Side-chain substitutions in a minibinder against a DUF1902 protein

The target was a DUF1902 domain-containing protein from Campylobacterales, and the sequence used may represent one domain of it. Its binding site ran from a strand, through a short loop, into a helix, and mixed nonpolar side chains with charged ones.

Target sequence: MKIIFEATIKENGIGGWYIQLKDTIDGRIENCNDLEEFSITIEKMGEDYGGNIDEVKWNVDENVLPEHLMEVKNKMAKYHKELFDDSND

Starting binder, 72 residues: SREVYRATFREEGIRLLAFKYEGEPEADFAVIYPDGEIVFYAAPVKAKTQAEFERASREEFLKGLAEWRRRQ

Structure prediction before any mutation:
């Protein structure tokens, strides 16, 4: 069985964005207002599977503003760099 | 504050999202493919209105669509 979570970027209705995280196995849905919440939430949901998540499938909601998608991309890259610094072993 | 031009196109499961600040020489693009892959890039776009930006972005989308079709 593959453990697949869906992460959907959505407009929050007040000029910002959020990430809706869905477990495709049991149908749980959690809304994350930023990348810190996303990171905490995906780890918490993954505990039911022993921390073994096979795939996070990204979706972009139809009404997402282009600049918001770029903002998510830039923030994801910055967050990943801070966790996995090239010189840090 | 600067005006933002935006455009979105979808065909055959491919979606292009584009935006540009007025006065800037380049626009930012994101292409979402049917398998969920997202590719980001910047390219020069001469546009002084939203309508001009929509036309230029449509041309960019159709070029990318033609390239994708050749790979299928």

All structures and outcomes here came from a predictive model rather than from measurement, and real binding may differ.

On the target, V60 lay in the strand, D61, E62, V64 and L65 in the loop, and P66, E67, L69, M70 and K73 in the helix. The starting binder met this surface with its strands. In its first strand, R6 rested against target P66 and E67 and formed a salt bridge with E67, while R10 paired with target E62. In the second, R15 also paired with E62 and hydrogen-bonded to the target backbone at V60 and D61, L17 touched P66, and F19 lay across P66, E67 and M70. The third strand placed D28 against target M70 and I32 against V60, and the fourth set F40 against L69, M70 and K73.

Each mutant carried one substitution in the binder and was compared with the template, meaning the best design up to that point.

Mutant 1. F40→D was strongly disfavored by the calculation. In the template, this fourth-strand phenylalanine lay against L69, M70 and K73 of the target helix, but with aspartate the binder could not be placed reliably. A short, charged side chain was probably a poor replacement for a ring that covered leucine and methionine, even with a lysine nearby.

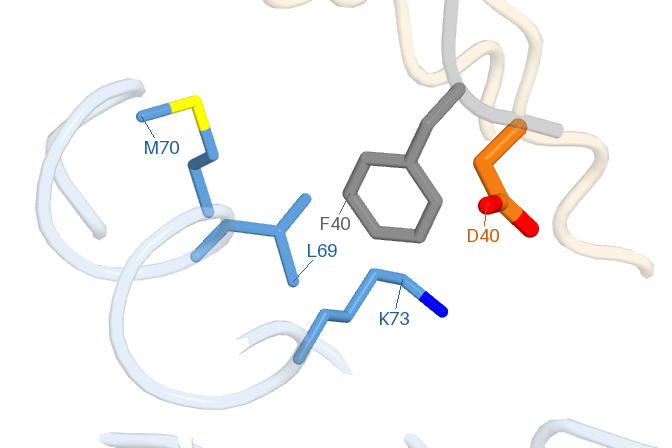
F40→D beside target L69, M70 and K73, with the old side chain in gray, the new one in orange and target residues in blue. Each close-up shows one of several predicted models, with close polar atoms joined by dashes; some don't hold up in repeat predictions, and the text doesn't count them.

Mutant 2. E3→V was predicted to impair binding severely. E3 sat in a loop near the binder's N terminus and had no consistent contact with the target, and the valine mutant gave no trustworthy complex. The contacts did not explain so large a loss, and the starting design remained the template.

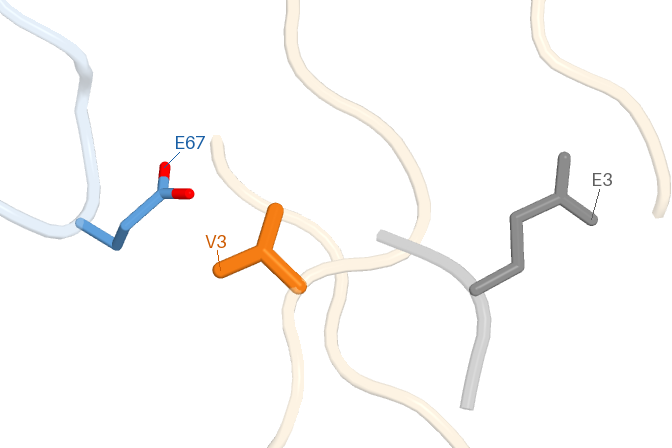
E3→V near target E67, with the mutant superimposed on the template's pose.

Mutant 3. The calculation favored A7→L, in the first strand. Alanine had only grazed target P66, and the larger leucine did no more. Elsewhere, binder R6 stopped packing against target E67 but kept its salt bridge. Nothing in these contacts clearly accounted for the gain. The mutant became the template, carrying L7 forward.

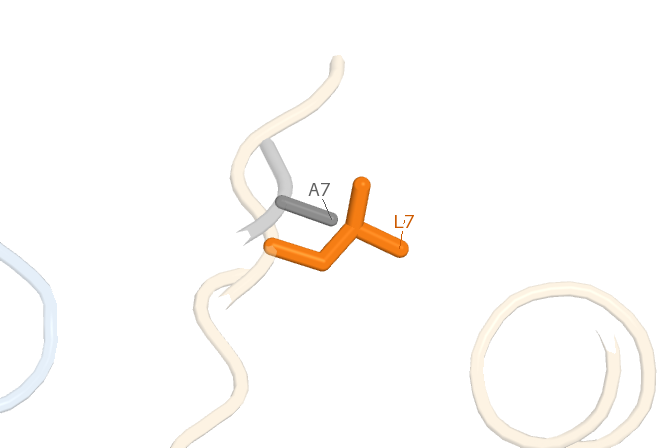
A7→L, with no target residue near enough to be shown.

Mutant 4. E3→V, now made alongside L7, was again heavily disfavored by the calculation. The loop glutamate still had no stable partner on the target, and the position of the mutant binder was too uncertain for its contacts to be read. The template kept E3.

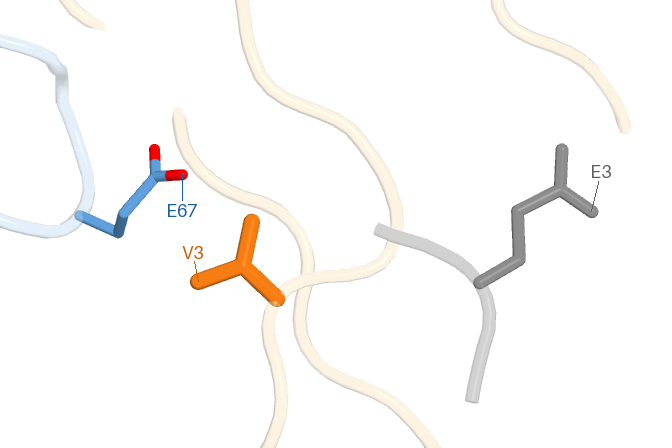
E3→V and target E67, with the mutant overlaid on the pose of the template.

Mutant 5. R10→K left predicted binding about the same. The first-strand arginine had formed a salt bridge with E62 in the target loop, and lysine formed one too. This suggested that a positive charge on a long, flexible side chain was sufficient here, without arginine's particular shape. With no gain from the exchange, R10 stayed.

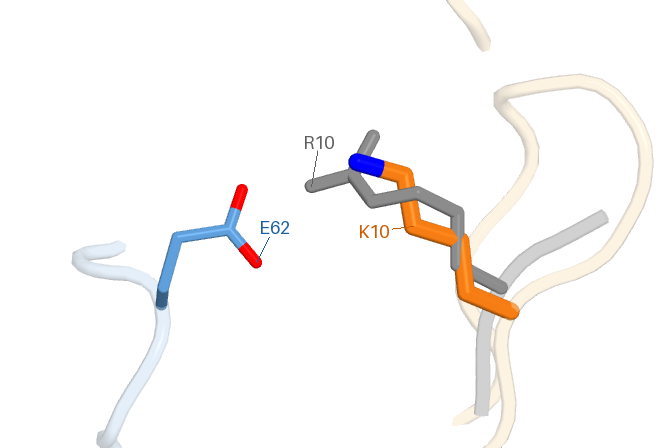
R10→K next to target E62.

Mutant 6. A large impairment of binding was predicted for D28→L. The third-strand aspartate had rested against target M70, whereas the leucine mutant had no dependable placement. Leucine might have seemed the natural partner for a methionine, so that contact alone did not explain the result. Aspartate's small size or polarity may have mattered to the binder's local structure.

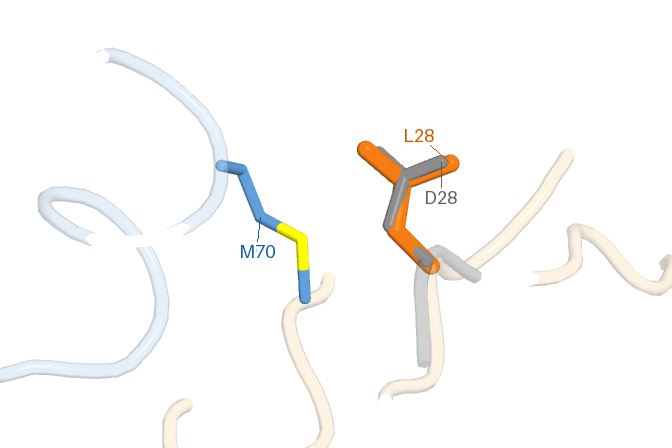
D28→L beside target M70, with the mutant placed in the template's pose.

Mutant 7. F40→E was sharply disfavored by the calculation. Glutamate still reached target M70 and K73 but lost the ring's contact with L69, and a contact gained between binder F19 and target M70 did not compensate. As with aspartate, the likely cost was putting a charge on a largely nonpolar patch while covering less of it.

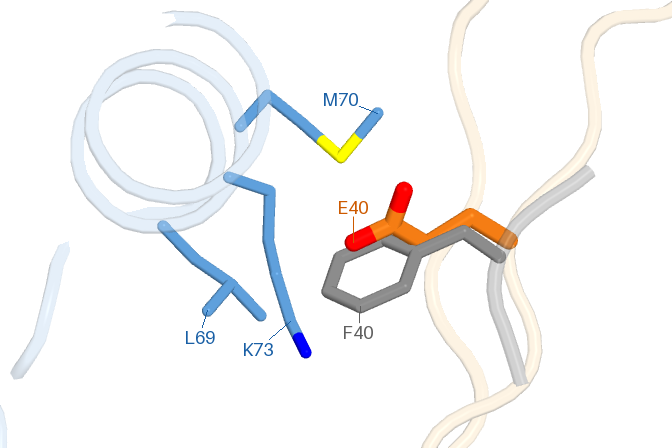
F40→E against target L69, M70 and K73.

Mutant 8. R6→M was predicted to impair binding greatly. In the template, this first-strand arginine both leaned on target P66 and formed a salt bridge with E67. With methionine, no reliable arrangement of the two chains emerged. Methionine offered a long, flexible chain without a charge, which pointed to the lost salt bridge as a plausible cause.

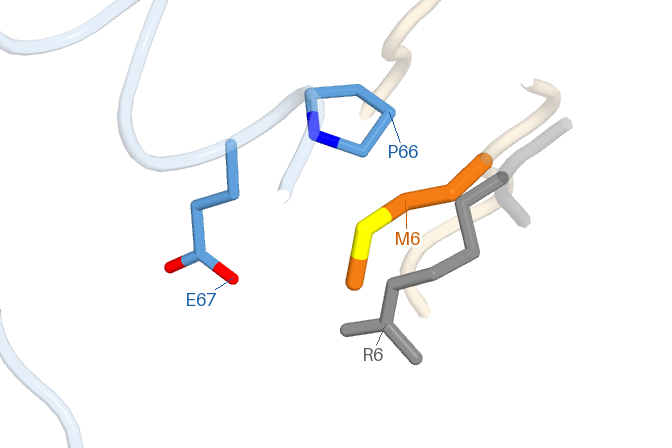
R6→M with target P66 and E67.

Mutant 9. F19→A, in the second strand, was predicted to improve binding. The template's phenylalanine touched target P66 and E67, and alanine kept those contacts despite being much smaller. Binder V4 also came to rest against E67. One reading was that the ring had been bulkier than this spot needed, and that removing it let the binder settle against the start of the target helix. The new template carried L7 and A19.

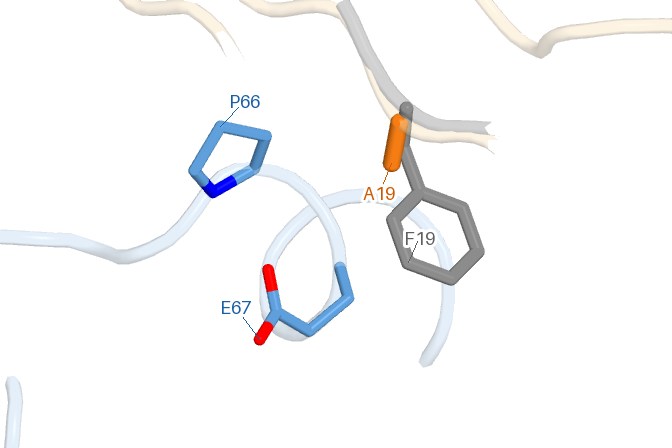
F19→A facing target P66 and E67.

Mutant 10. The calculation strongly disfavored R6→K. Lysine preserved both the contact with target P66 and the salt bridge with E67, and it packed against E67 as well. However, binder V4 and A19 both lost touch with E67. A positive charge alone was evidently not enough in this template, perhaps because the neighboring contacts depended on how arginine held the glutamate.

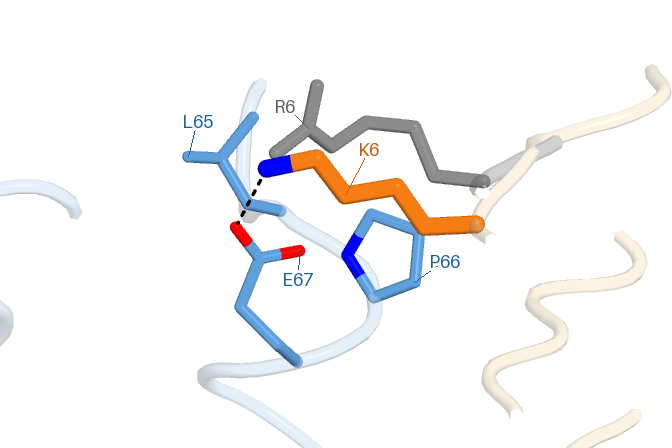
R6→K alongside target L65, P66 and E67.

Mutant 11. With R6→L, predicted binding was badly impaired. The arginine's contact with target P66 and salt bridge with E67 gave way to a complex too uncertain to interpret. Leucine could in principle pack against a proline, but it was shorter, branched and uncharged, and its inability to pair with E67 probably counted against it.

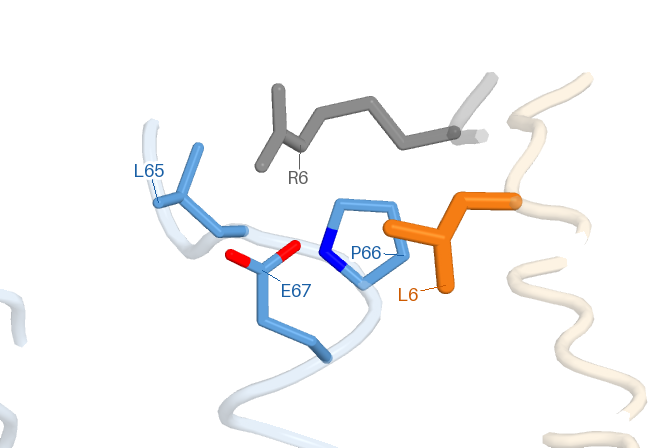
R6→L near target L65, P66 and E67.

Mutant 12. F40→N was disfavored by the calculation, and by a wide margin. Where phenylalanine had covered target L69, M70 and K73, asparagine left the binder without a well-defined position. Because asparagine was neutral, the earlier losses at this position were hard to blame on negative charge alone. Removal of the large nonpolar ring was the explanation that fit aspartate, glutamate and asparagine alike.

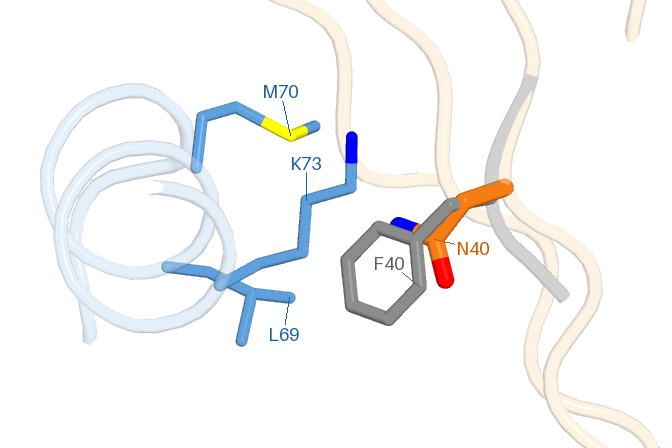
F40→N with target L69, M70 and K73, the mutant superimposed on the template's pose.

Mutant 13. R6→P was predicted to impair binding severely. Proline still touched target P66, but the salt bridge with E67 was gone. Proline also lacked a backbone amide hydrogen and restricted the backbone angles, so it may have distorted the first strand in addition to removing the charge. R6 stayed in the template.

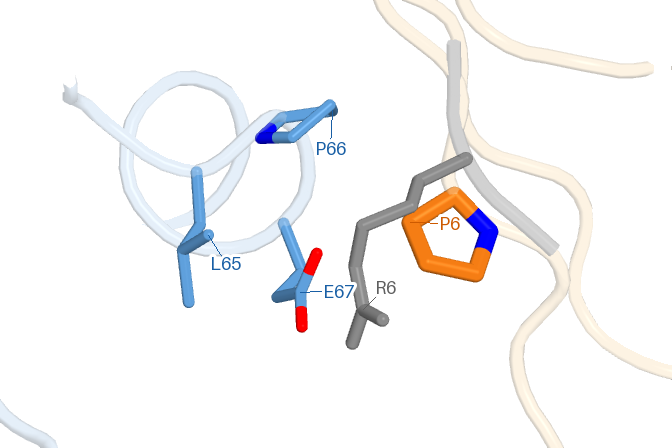
R6→P beside target L65, P66 and E67.

Mutant 14. E3→V, made on the template carrying L7 and A19, was favored by the calculation. Glutamate had made no lasting contact, but valine packed against target E67, and binder Y21 joined it there. Meanwhile, binder V4 left E67, and A19 left both P66 and E67. This mutant differed from mutant 4 only at position 19, so the benefit of valine depended on F19→A. Possibly the smaller residue allowed an arrangement around E67 that the ring had blocked. V3 was carried forward with L7 and A19.

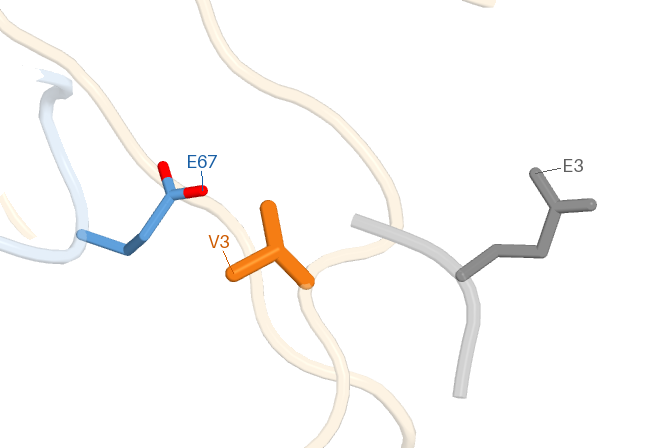
E3→V at target E67, with the previous binder overlaid on the mutant's pose.

Mutant 15. The reversion L7→A made no appreciable difference to predicted binding. Either side chain only brushed target P66. Binder A19 regained contact with P66, and binder R15 shifted its packing from target E62 to V60. The advantage of leucine in mutant 3 thus seemed to have faded once positions 3 and 19 had changed, although the template retained L7.

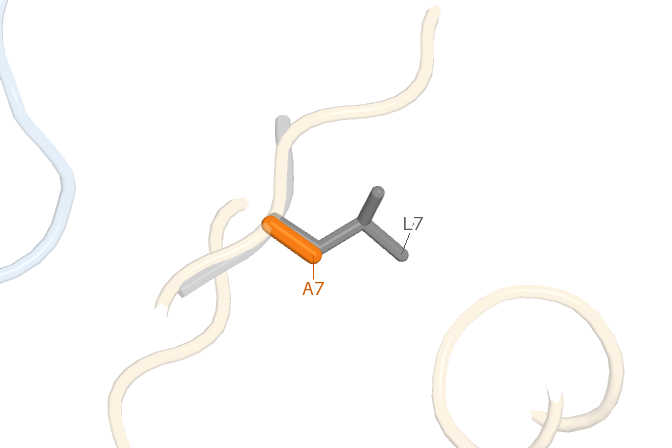
L7→A, with no target residue within drawing range.

Mutant 16. L7→P was heavily disfavored by the calculation. The marginal contact with target P66 disappeared, and binder Y21 no longer rested on target E67. Since alanine had served about as well as leucine in this template, the loss of bulk was an unlikely cause. More probably, proline disturbed the backbone of the strand that presented R6 and R10 to the target.

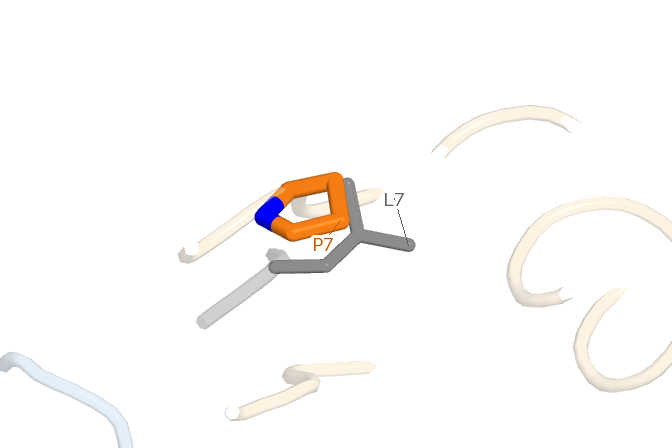
L7→P, with no target residue close enough to appear.

Mutant 17. The calculation was essentially indifferent to L62→E, in the binder's helix. Neither leucine nor glutamate made a persistent contact with the target. Elsewhere, binder R6 added packing against target E67, and R15 moved its packing from target E62 to V60. The large change in chemistry was probably tolerated because it lay outside the interface. The template was unchanged.

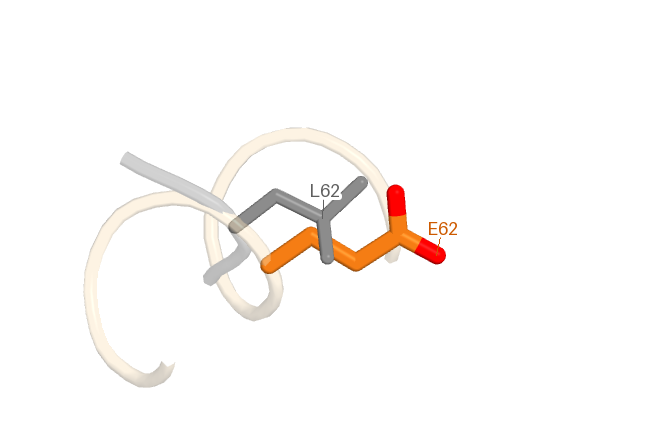
Binder L62→E, with no target residue near enough to be drawn.

Mutant 18. R6→K, on the template that now included V3, was predicted neither to improve nor to impair binding appreciably. Lysine kept the contact with target P66 and the salt bridge with E67, and added packing against E67. Binder Y21 lost its contact with E67, and binder A30 lost its contact with target M70. Only V3 distinguished this sequence from mutant 10, which suggested that the rearranged surroundings of E67 depended less on arginine's exact shape. R6 was retained.

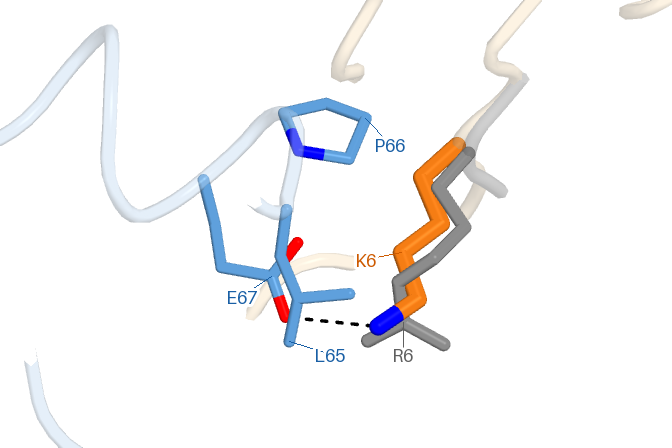
R6→K shown with target L65, P66 and E67.

Mutant 19. I38→L, in the fourth strand, was about neutral in the calculation. Isoleucine had made only glancing contact with target V60, and leucine lightly touched both V60 and L69. Exchanging nonpolar side chains of equal size at the edge of the interface apparently changed little, and the template kept I38.

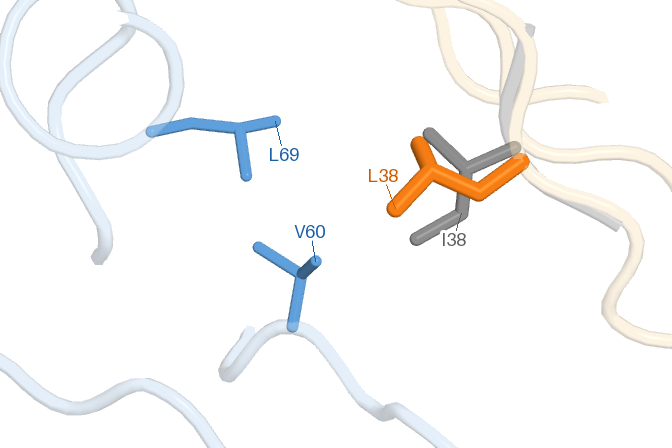
I38→L near target V60 and L69.

The best design overall was mutant 14, which combined E3→V, A7→L and F19→A. The calculation favored it greatly over the starting binder, and its interface was predicted with confidence.

Final binder: SRVVYRLTFREEGIRLLAAKYEGEPEADFAVIYPDGEIVFYAAPVKAKTQAEFERASREEFLKGLAEWRRRQ

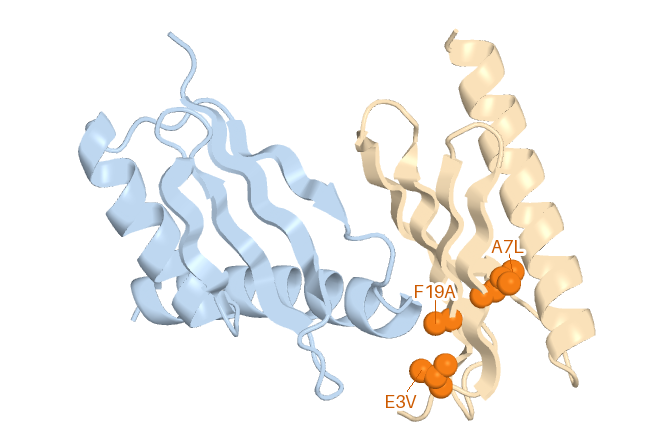
The whole final complex, with the target in pale blue, the binder in pale orange and the side chains that differ from the start as orange spheres.

Against the target helix, the predictions favored a large nonpolar side chain at binder position 40, where phenylalanine covered L69, M70 and K73 and every polar replacement tried was strongly disfavored. In the final model, binder L17 extended this packing over target P66 and L69, A30 over L69 and M70, and I32 over V60, although none of these was varied. Beside target M70, aspartate was much preferred to leucine at binder position 28.

Opposite the target's glutamates, the predictions favored long, positively charged side chains. Binder position 6 paired with target E67, and arginine was the safer choice because lysine matched it in only one of two templates. Position 10 accepted either residue as a partner for target E62. Binder R15, also never varied, paired with E62 and hydrogen-bonded to the backbone of V60 and D61.

Around target P66 and E67, the predictions favored a small side chain at binder position 19, and valine at position 3 only once that alanine was present. Position 7 ultimately accepted leucine or alanine, and positions 38 and 62 tolerated the substitutions tried. The predictions argued against proline at positions 6 and 7, an uncharged residue at 6, leucine at 28, an acidic or small polar residue at 40, and V3 combined with F19.